Client: Which surface of the target does this nanobody cover?

Consultant: A patch of helices and loops on mitogen-activated protein kinase kinase kinase 7-like isoform X1 from Drosophila innubila, possibly just one domain of it. All structures and binding outcomes here are computed predictions, not measurements.

Client: The target sequence is: MILDRIYKTEYTAPEVLVESKYTEKSDVYSFGIILWEVMSRKKPFSEMSLLEIMDKVQKGIRPDLNDANIFKNTNPIKDFNTKCWHSDPQKRPTMKNLILSLGNMLLSA

The starting nanobody is: QVQLQESGGGLVQAGGSLRLSCAASGSISSNNYMTWYRQAPGKQREWVATMTSYGIPTYASSVEGRFTLSRDNAKNTVYLQMNSLKPEDTAVYYCNLYQGNKDYWGQGTQVTVSS

This is the structural model for those sequences.
């Protein structure tokens, strides 16, 4: 399910869109978009054309975290979400750390 | 309505530094992006750097490592610290605010880097 979304522009990391540099970190980016979609119950970039998405995402524009309000005390999740879709792949968590961080957040709920 | 006021441009020698400011006023959304663009005479406008309302900057490769963007949300102001300036950085620098699928533009501030 998550992997099926990796090939759509709305979920694709900027370094993949521009340079085709697919890595584990580009999957972490796609997870960040999906996490936002779950938390907001909205489609990412729904009012943008393909070209607008490519342009805006390359410039660091992301879905509106103010839309991600469906759970109480979402600030740690929003903070984590921001790291996942960071423009610099090296600043994104590894997939291993992503899984550990999610596990910790779920156990403390 | 939104108004943008740039300041801090000027003449500087190569290797020098300048700090640009862009203050936004009016109806400012909590989710917005403040961006610097630049345009040299006879060239297309070039993206320089974007700052989210959450304080995450993104830079064009031509300026990364030399320019630093910061934001004061209480003042709706972004600051572009430009270090190690080169003659090719000479341009009019424009501030942009993106919110609600609309772009708002400042009038620009001239930066001139002499060799």
């Amino acid at each position: 399910m998550i992997l099926d979304r990796i090939y759509k522009t709305e979920y694709t990391a900027p370094e993949v869109l521009v340079e085709s540099k697919y890595t584990e970190k580009s999957d972490v980016y796609s997870f960040g978009i999906i996490l936002w979609e779950v938390m907001s119950r909205k489609k990412p970039f729904s009012e943008m054309s393909l070209l607008e998405i490519m342009d805006k995402v390359q410039k660091g524009i992301r879905p509106d975290l103010n839309d991600a309000n469906i759970f109480k005390n979402t600030n740690p999740i929003k903070d984590f979400n921001t790291k996942c879709w960071h423009s610099d792949p090296q600043k994104r968590p590894t997939m291993k750390n992503l899984i550990l961080s999610l596990g910790n957040m779920l156990l403390s709920a | 309505q939104v108004q943008l006021q740039e300041s801090g441009g000027g003449l500087v020698q190569a290797g020098g530094s300048l700090r640009l400011s862009c203050a936004a006023s009016g109806s400012i959304s909590s989710n917005n992006y403040m961006t610097w663009y630049r345009q040299a005479p006879g060239k297309q406008r070039e993206w320089v750097a974007t700052m989210t309302s959450y304080g995450i900057p993104t830079y064009a490769s031509s300026v990364e490592g030399r320019f630093t963007l910061s934001r004061d949300n209480a003042k709706n102001t972004v600051y572009l610290q430009m270090n190690s300036l080169k003659p090719e950085d000479t341009a009019v620098y424009y501030c942009n605010l993106y919110q609600g699928n609309k772009d708002y533009w400042g009038q620009g501030t001239q930066v001139t880097v002499s060799s």

Numbering runs sequentially along each chain. The first step is Ile56→Phe in the binder's CDR2, where isoleucine rests against target His86. Should it go into affinity maturation?

Consultant: Yes; it is predicted to boost binding and becomes the baseline. Phenylalanine touches target His86 and Ser87, and binder Thr58 gains a hydrogen bond to the target's Lys59 backbone. The larger ring probably covers more surface.

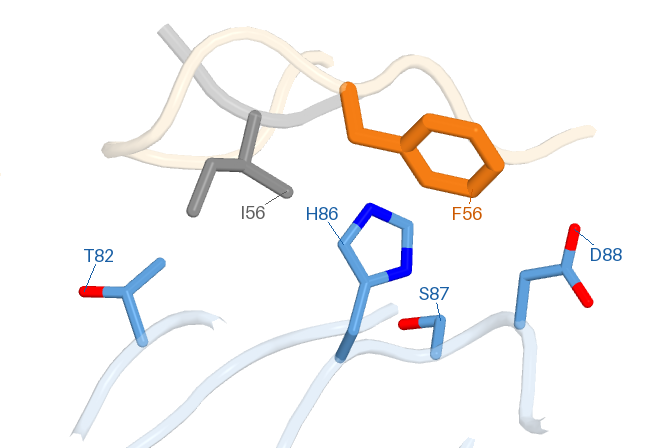
Ile56→Phe near target His86 and Ser87, with the old side chain gray, the new one orange and target residues blue. In every panel, a dashed line is a polar contact in that particular model; the text follows the consensus of the predictions, so the two can differ.

Client: Binder Thr52 and Thr58, in CDR2, touch target Gly60 and Lys59 respectively; CDR3's Gly100 has no lasting contact. Is Thr52→Ser/Thr58→Asn/Gly100→Arg a poorer binder than the baseline?

Consultant: No, it is modelled as better, and all three changes carry forward. Asn58 lies against target Lys59 and hydrogen-bonds to Ser87, while binder Ser29 gains a bond to target Asn66. Ser52 and Arg100 make no stable contact. The new bonds may help, but no change can be credited alone.

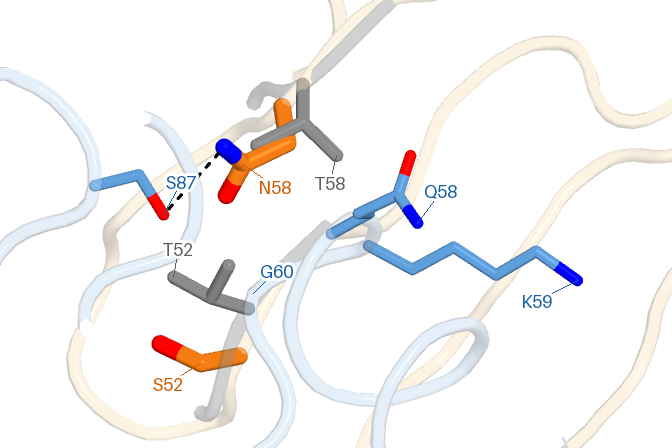
Thr58→Asn/Thr52→Ser near target Lys59, Gly60 and Ser87.

Client: CDR1's Tyr33 sits against target Ile61 and hydrogen-bonds to the Arg62 backbone. Binder Thr50 grazes target Lys59, and CDR3's Asp103 has no steady partner. Does Tyr33→Glu/Thr50→Ser/Asp103→Arg reduce affinity?

Consultant: Yes, predicted affinity falls sharply, and no reliable pose emerges. Replacing a ring with a charge beside nonpolar Ile61 is one plausible cause.

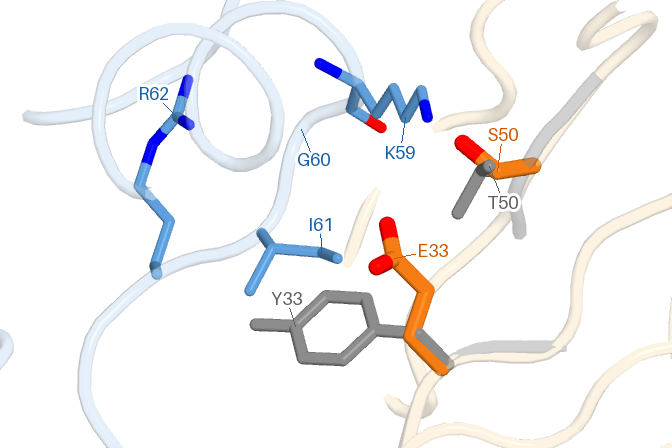
Tyr33→Glu/Thr50→Ser laid onto the earlier pose, near target Lys59, Ile61 and Arg62.

Client: Tyr33→Trp/Asn58→Ser replaces that tyrosine and the asparagine touching target Lys59 and Ser87. Is it worth pursuing?

Consultant: No, it is expected to bind far worse. Tryptophan contacts target Ile61 and Arg62, but its backbone partner is Gly60. Serine keeps the Ser87 bond without touching Lys59, and binder Asp103 gains a salt bridge to target Lys56. The shifted bond or lost packing may outweigh that gain.

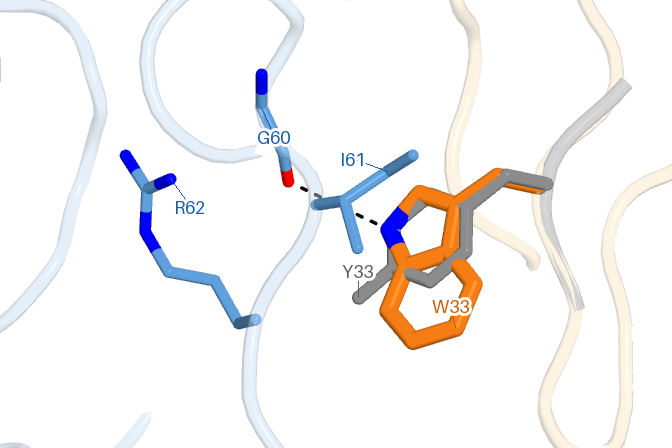
Tyr33→Trp near target Gly60, Ile61 and Arg62.

Client: How does Thr50→Asn/Phe56→Leu/Asp103→Thr look? The threonine brushes target Lys59, the phenylalanine now lies against Thr82 and His86, and the aspartate has no stable contact.

Consultant: Poor; computed binding deteriorates greatly. With no trustworthy pose, contacts cannot show which change is responsible.

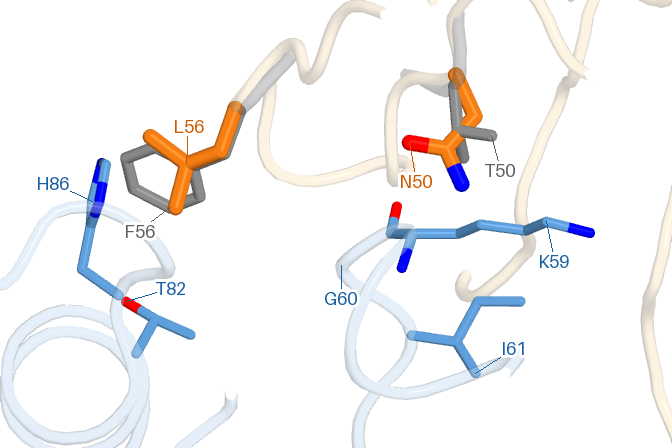
Phe56→Leu/Thr50→Asn laid onto the earlier pose, near target Lys59, Thr82 and His86.

Client: Evaluate Tyr33→Ala/Phe56→Tyr, which alters the rings lying on target Ile61 and His86: better, worse or equivalent?

Consultant: A far worse binder in the prediction, with no dependable placement. Alanine probably leaves Ile61 uncovered and cannot supply tyrosine's hydrogen bond, though the added hydroxyl at binder position 56 may also matter.

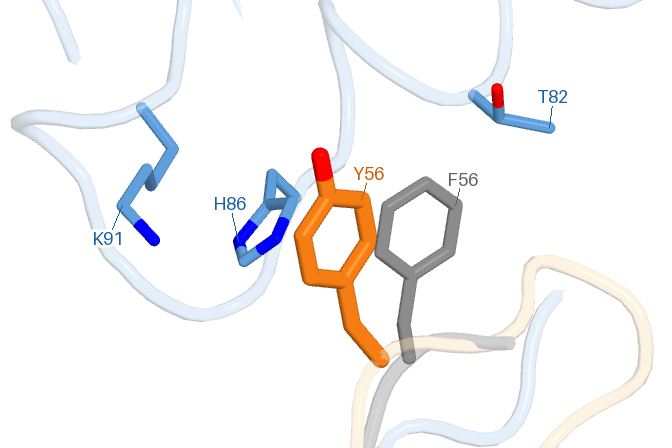
Phe56→Tyr laid onto the earlier pose, near target Thr82, His86 and Lys91.

Client: Should Asn31→Ser/Tyr33→Arg go into maturation? In CDR1, the asparagine leans on target Asp64, and the tyrosine holds Ile61 and Arg62.

Consultant: No; it is predicted to undermine binding severely, leaving the pose uncertain. Flexible, charged arginine is probably a poor substitute for a flat ring, although the serine's effect is not separated.

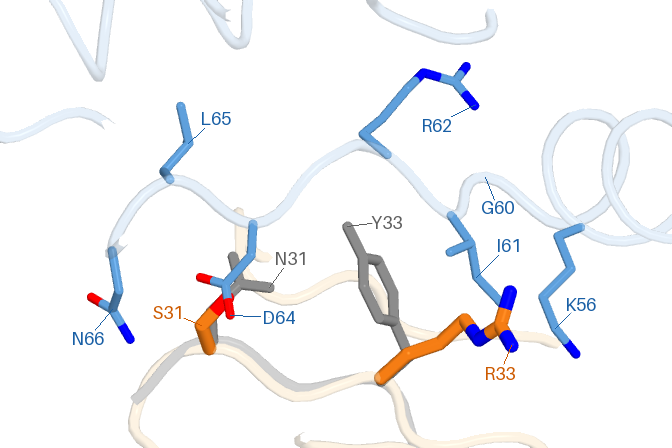
Tyr33→Arg/Asn31→Ser laid onto the earlier pose, near target Ile61, Arg62 and Asp64.

Client: Binder Phe56 touches target Thr82 and His86, and binder Asn58 touches target Lys59 and Ser87. Is Phe56→Asn/Asn58→Asp a poorer binder?

Consultant: No, it is modelled as better and becomes the baseline. Asn56 still meets His86 and hydrogen-bonds to the Thr82 backbone, while Asp58 keeps both contacts. Binder Tyr54 gains a hydrogen bond to target Trp85. A smaller, polar residue at 56 may let CDR2 settle more closely.

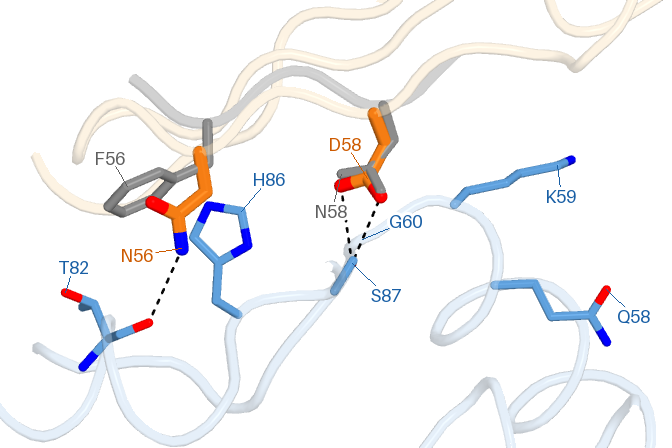
Asn58→Asp/Phe56→Asn near target Lys59, Thr82, His86 and Ser87.

Client: Binder Asn31 now touches target Asp64 and bonds to the Leu65 backbone; binder Asn56 engages target Thr82 and His86. Does Asn31→Asp/Asn56→Phe reduce affinity?

Consultant: Yes, computed affinity drops steeply. Aspartate keeps the Leu65 bond but puts a negative charge near Asp64. Phenylalanine touches His86, and the Thr82 and Trp85 bonds vanish, despite new contacts with target Lys59 and Gly60 elsewhere. From this pair alone, either change could be responsible.

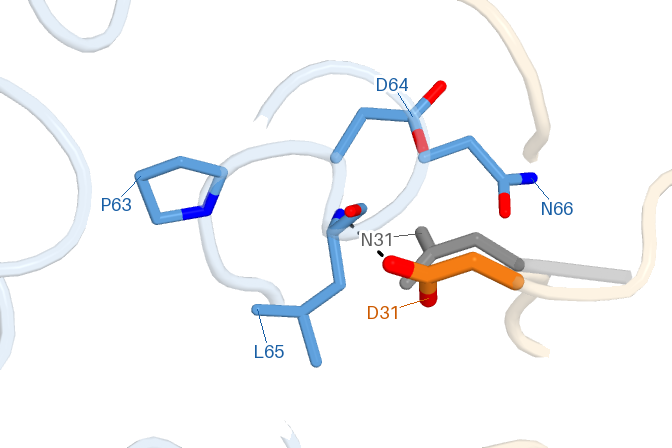
Asn31→Asp near target Asp64, Leu65 and Asn66.

Client: Is Thr50→Tyr/Tyr98→Gln worth pursuing? The threonine skims target Lys59, and the CDR3 tyrosine rests on target Lys56 and Ile61.

Consultant: No, it is expected to bind far worse, without a credible pose. Crowding at binder position 50 or lost aromatic packing at 98 could explain it.

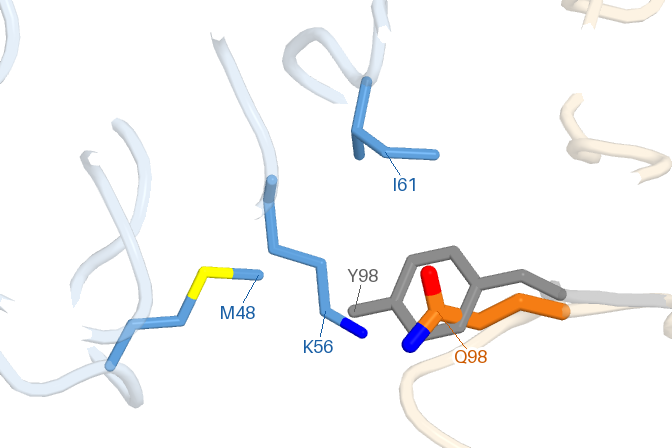
Tyr98→Gln laid onto the earlier pose, near target Met48, Lys56 and Ile61.

Client: How does Asn31→Asp look alone, where asparagine contacts target Asp64 and the Leu65 backbone?

Consultant: Unremarkable, with predicted binding about unchanged, so the baseline keeps Asn31. Aspartate preserves the backbone bond and presses against both residues, apparently tolerating the like charge. That points to Phe56 as the liability in their earlier pairing.

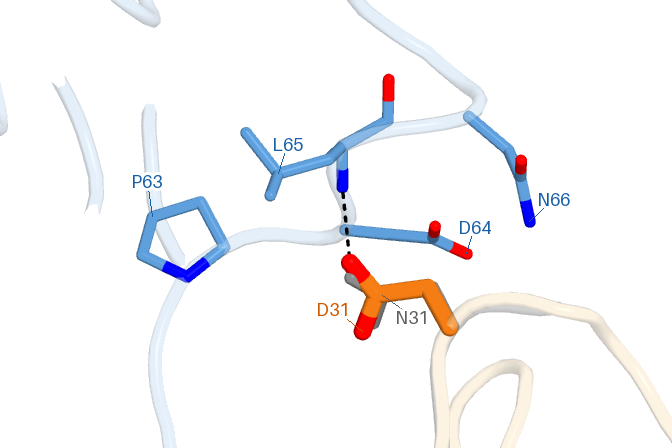
Asn31→Asp beside target Pro63, Asp64 and Leu65.

Client: Evaluate Asn56→Phe alone, where asparagine bonds to the target's Thr82 backbone and touches His86: better, worse or equivalent?

Consultant: Far worse, as modelled. The ring contacts both residues but cannot make that hydrogen bond, and binder Tyr54 loses its bond to target Trp85. Phenylalanine outdoes isoleucine here, yet packing seems less valuable than the polar arrangement asparagine permits.

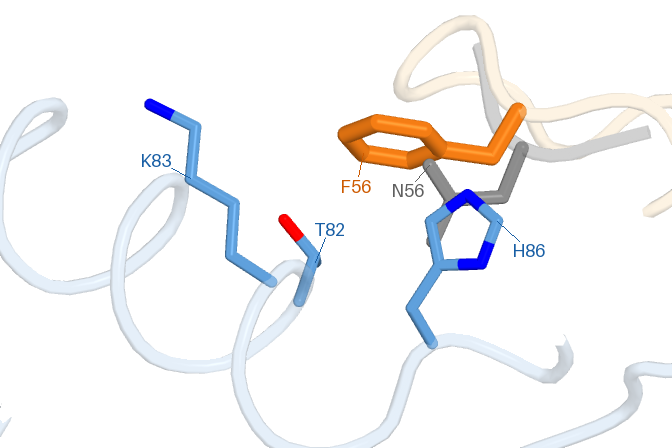
Asn56→Phe near target Thr82, Lys83 and His86.

Client: Should Ser29→Lys/Asn56→Phe go into maturation? The CDR1 serine hydrogen-bonds to target Asn66, and the asparagine to the Thr82 backbone.

Consultant: No; it is predicted to weaken binding greatly. Lysine finds no lasting partner. Phenylalanine meets Thr82 and His86, while binder Tyr54 loses its Thr82 contact and Trp85 bond. Phe56 probably suffices to explain the drop.

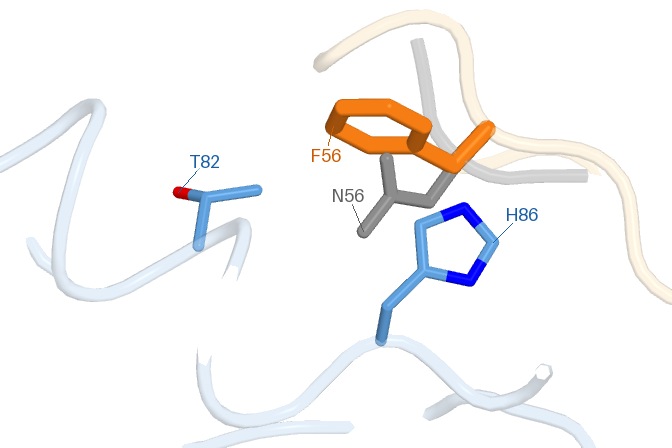
Asn56→Phe beside target Thr82 and His86.

Client: Binder Tyr33 holds target Ile61 and Arg62; CDR2's Tyr54 lies on target Leu65 and Thr82 and bonds to Trp85. Is Tyr33→Ile/Tyr54→Phe a poorer binder?

Consultant: Yes, far poorer in the prediction, with no reliable pose. Both hydroxyls disappear, so lost hydrogen bonds are a plausible cause, as is the missing ring at 33.

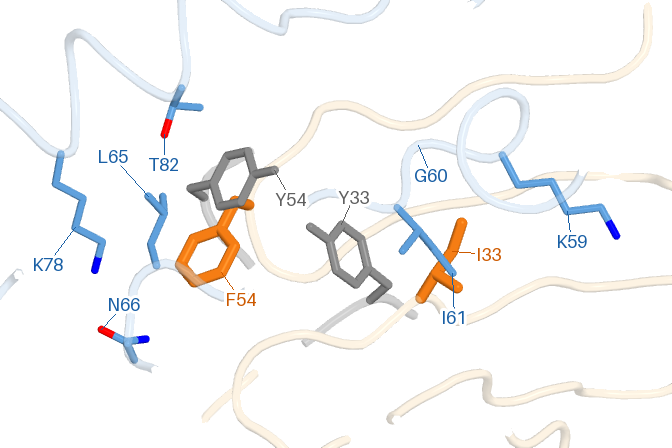
Tyr54→Phe/Tyr33→Ile near target Ile61, Leu65 and Thr82.

Client: Does Asp58→Asn reduce affinity? The aspartate lies against target Lys59 and bonds to Ser87.

Consultant: No, computed affinity stays about level, and the baseline keeps Asp58. Asparagine makes the same contacts, so the charge seems unnecessary. Binder Asn56 loses its bond to target Thr82, suggesting that this bond is also dispensable.

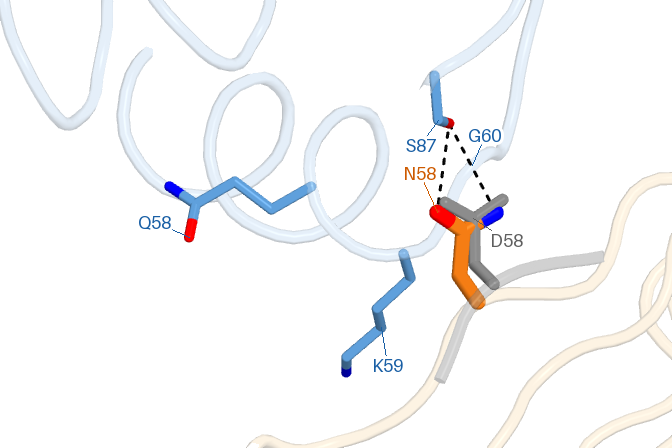
Asp58→Asn near target Lys59 and Ser87.

Client: Is Ser29→Lys/Asn31→Asp/Asn56→Phe worth pursuing? The old residues bond to target Asn66 and the Leu65 and Thr82 backbones, respectively.

Consultant: No, it is expected to bind far worse. Lysine grazes Asn66, aspartate bonds to Leu65 and Asn66 near the like-charged Asp64, and phenylalanine touches Thr82 and His86. Binder Arg100 gains a salt bridge to target Asp67, but the Trp85 bond is lost again, probably owing to Phe56.

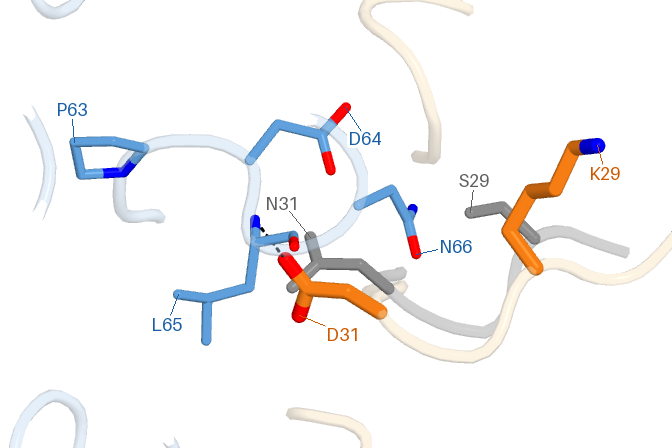
Asn31→Asp/Ser29→Lys near target Asp64, Leu65 and Asn66.

Client: How does Tyr54→Phe look alone, given the tyrosine's contacts with target Leu65, Thr82 and Trp85?

Consultant: Poor; modelled binding deteriorates sharply. The ring keeps only Leu65, and binder Asn56 loses its Thr82 bond. Since just the hydroxyl is removed, its bond to Trp85 probably anchors this loop.

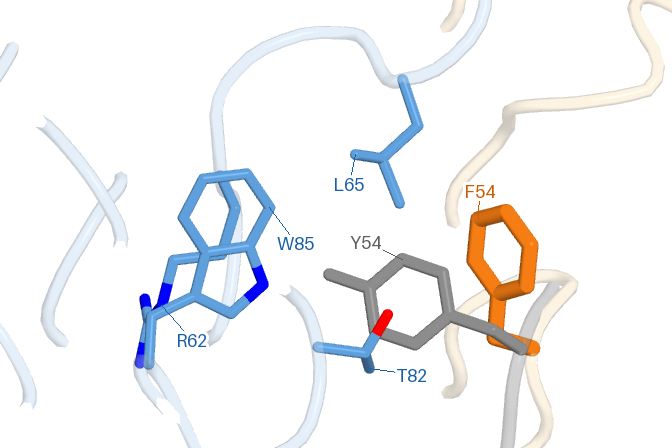
Tyr54→Phe near target Leu65, Thr82 and Trp85.

Client: Evaluate Arg100→Lys in CDR3, where arginine just brushes target Asp64: better, worse or equivalent?

Consultant: Equivalent in the prediction, so Arg100 stays. Lysine makes no steady contact, and this position probably contributes little directly.

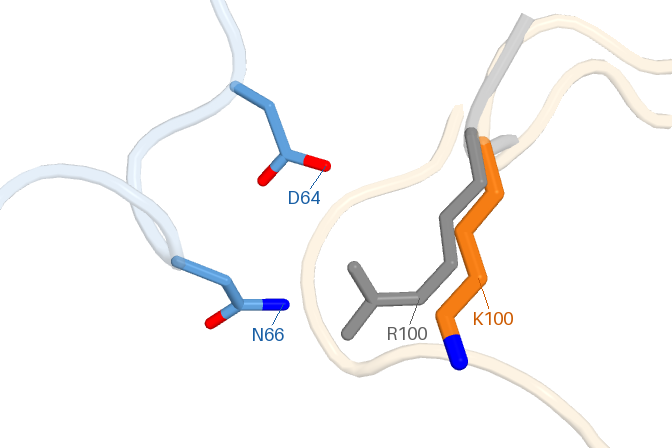
Arg100→Lys near target Asp64 and Asn66.

Client: Which design is best overall?

Consultant: The one carrying Thr52→Ser/Ile56→Asn/Thr58→Asp/Gly100→Arg. It is predicted to bind far better than the start, with a confidently modelled interface.

Its sequence is: QVQLQESGGGLVQAGGSLRLSCAASGSISSNNYMTWYRQAPGKQREWVATMSSYGNPDYASSVEGRFTLSRDNAKNTVYLQMNSLKPEDTAVYYCNLYQRNKDYWGQGTQVTVSS

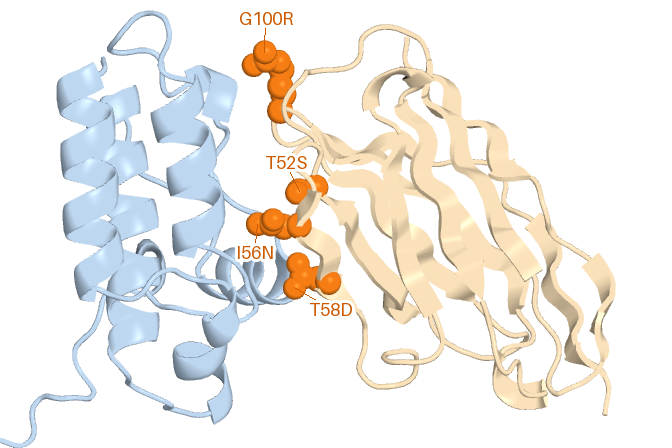
The final complex, with the target pale blue, the binder pale orange and side chains that differ from the start as orange spheres.

Client: What does this target want from a binder?

Consultant: The predictions favor aromatic rings that also form hydrogen bonds, with small polar neighbors. The clearest cases are binder Tyr54, bonding to target Trp85, and binder Asn56, beside target Thr82 and His86, which seems to accommodate that bond. Binder Tyr33, on target Ile61 and Arg62, also looks central: every replacement fares far worse, though always alongside other changes.

Aspartate or asparagine serves at binder position 58, facing target Lys59 and Ser87, and at 31, facing target Asp64 and Leu65. Binder Ser29 and Ser30 bond to target Asn66, framework Tyr37 and Trp47 hold target Lys59, and binder Tyr98 covers target Lys56 and Ile61, although none is tested alone.

The predictions argue against removing Tyr54's hydroxyl, swapping Asn56 for phenylalanine and, less certainly, replacing Tyr33 or Tyr98. New salt bridges elsewhere do not appear to make up for disturbing this core.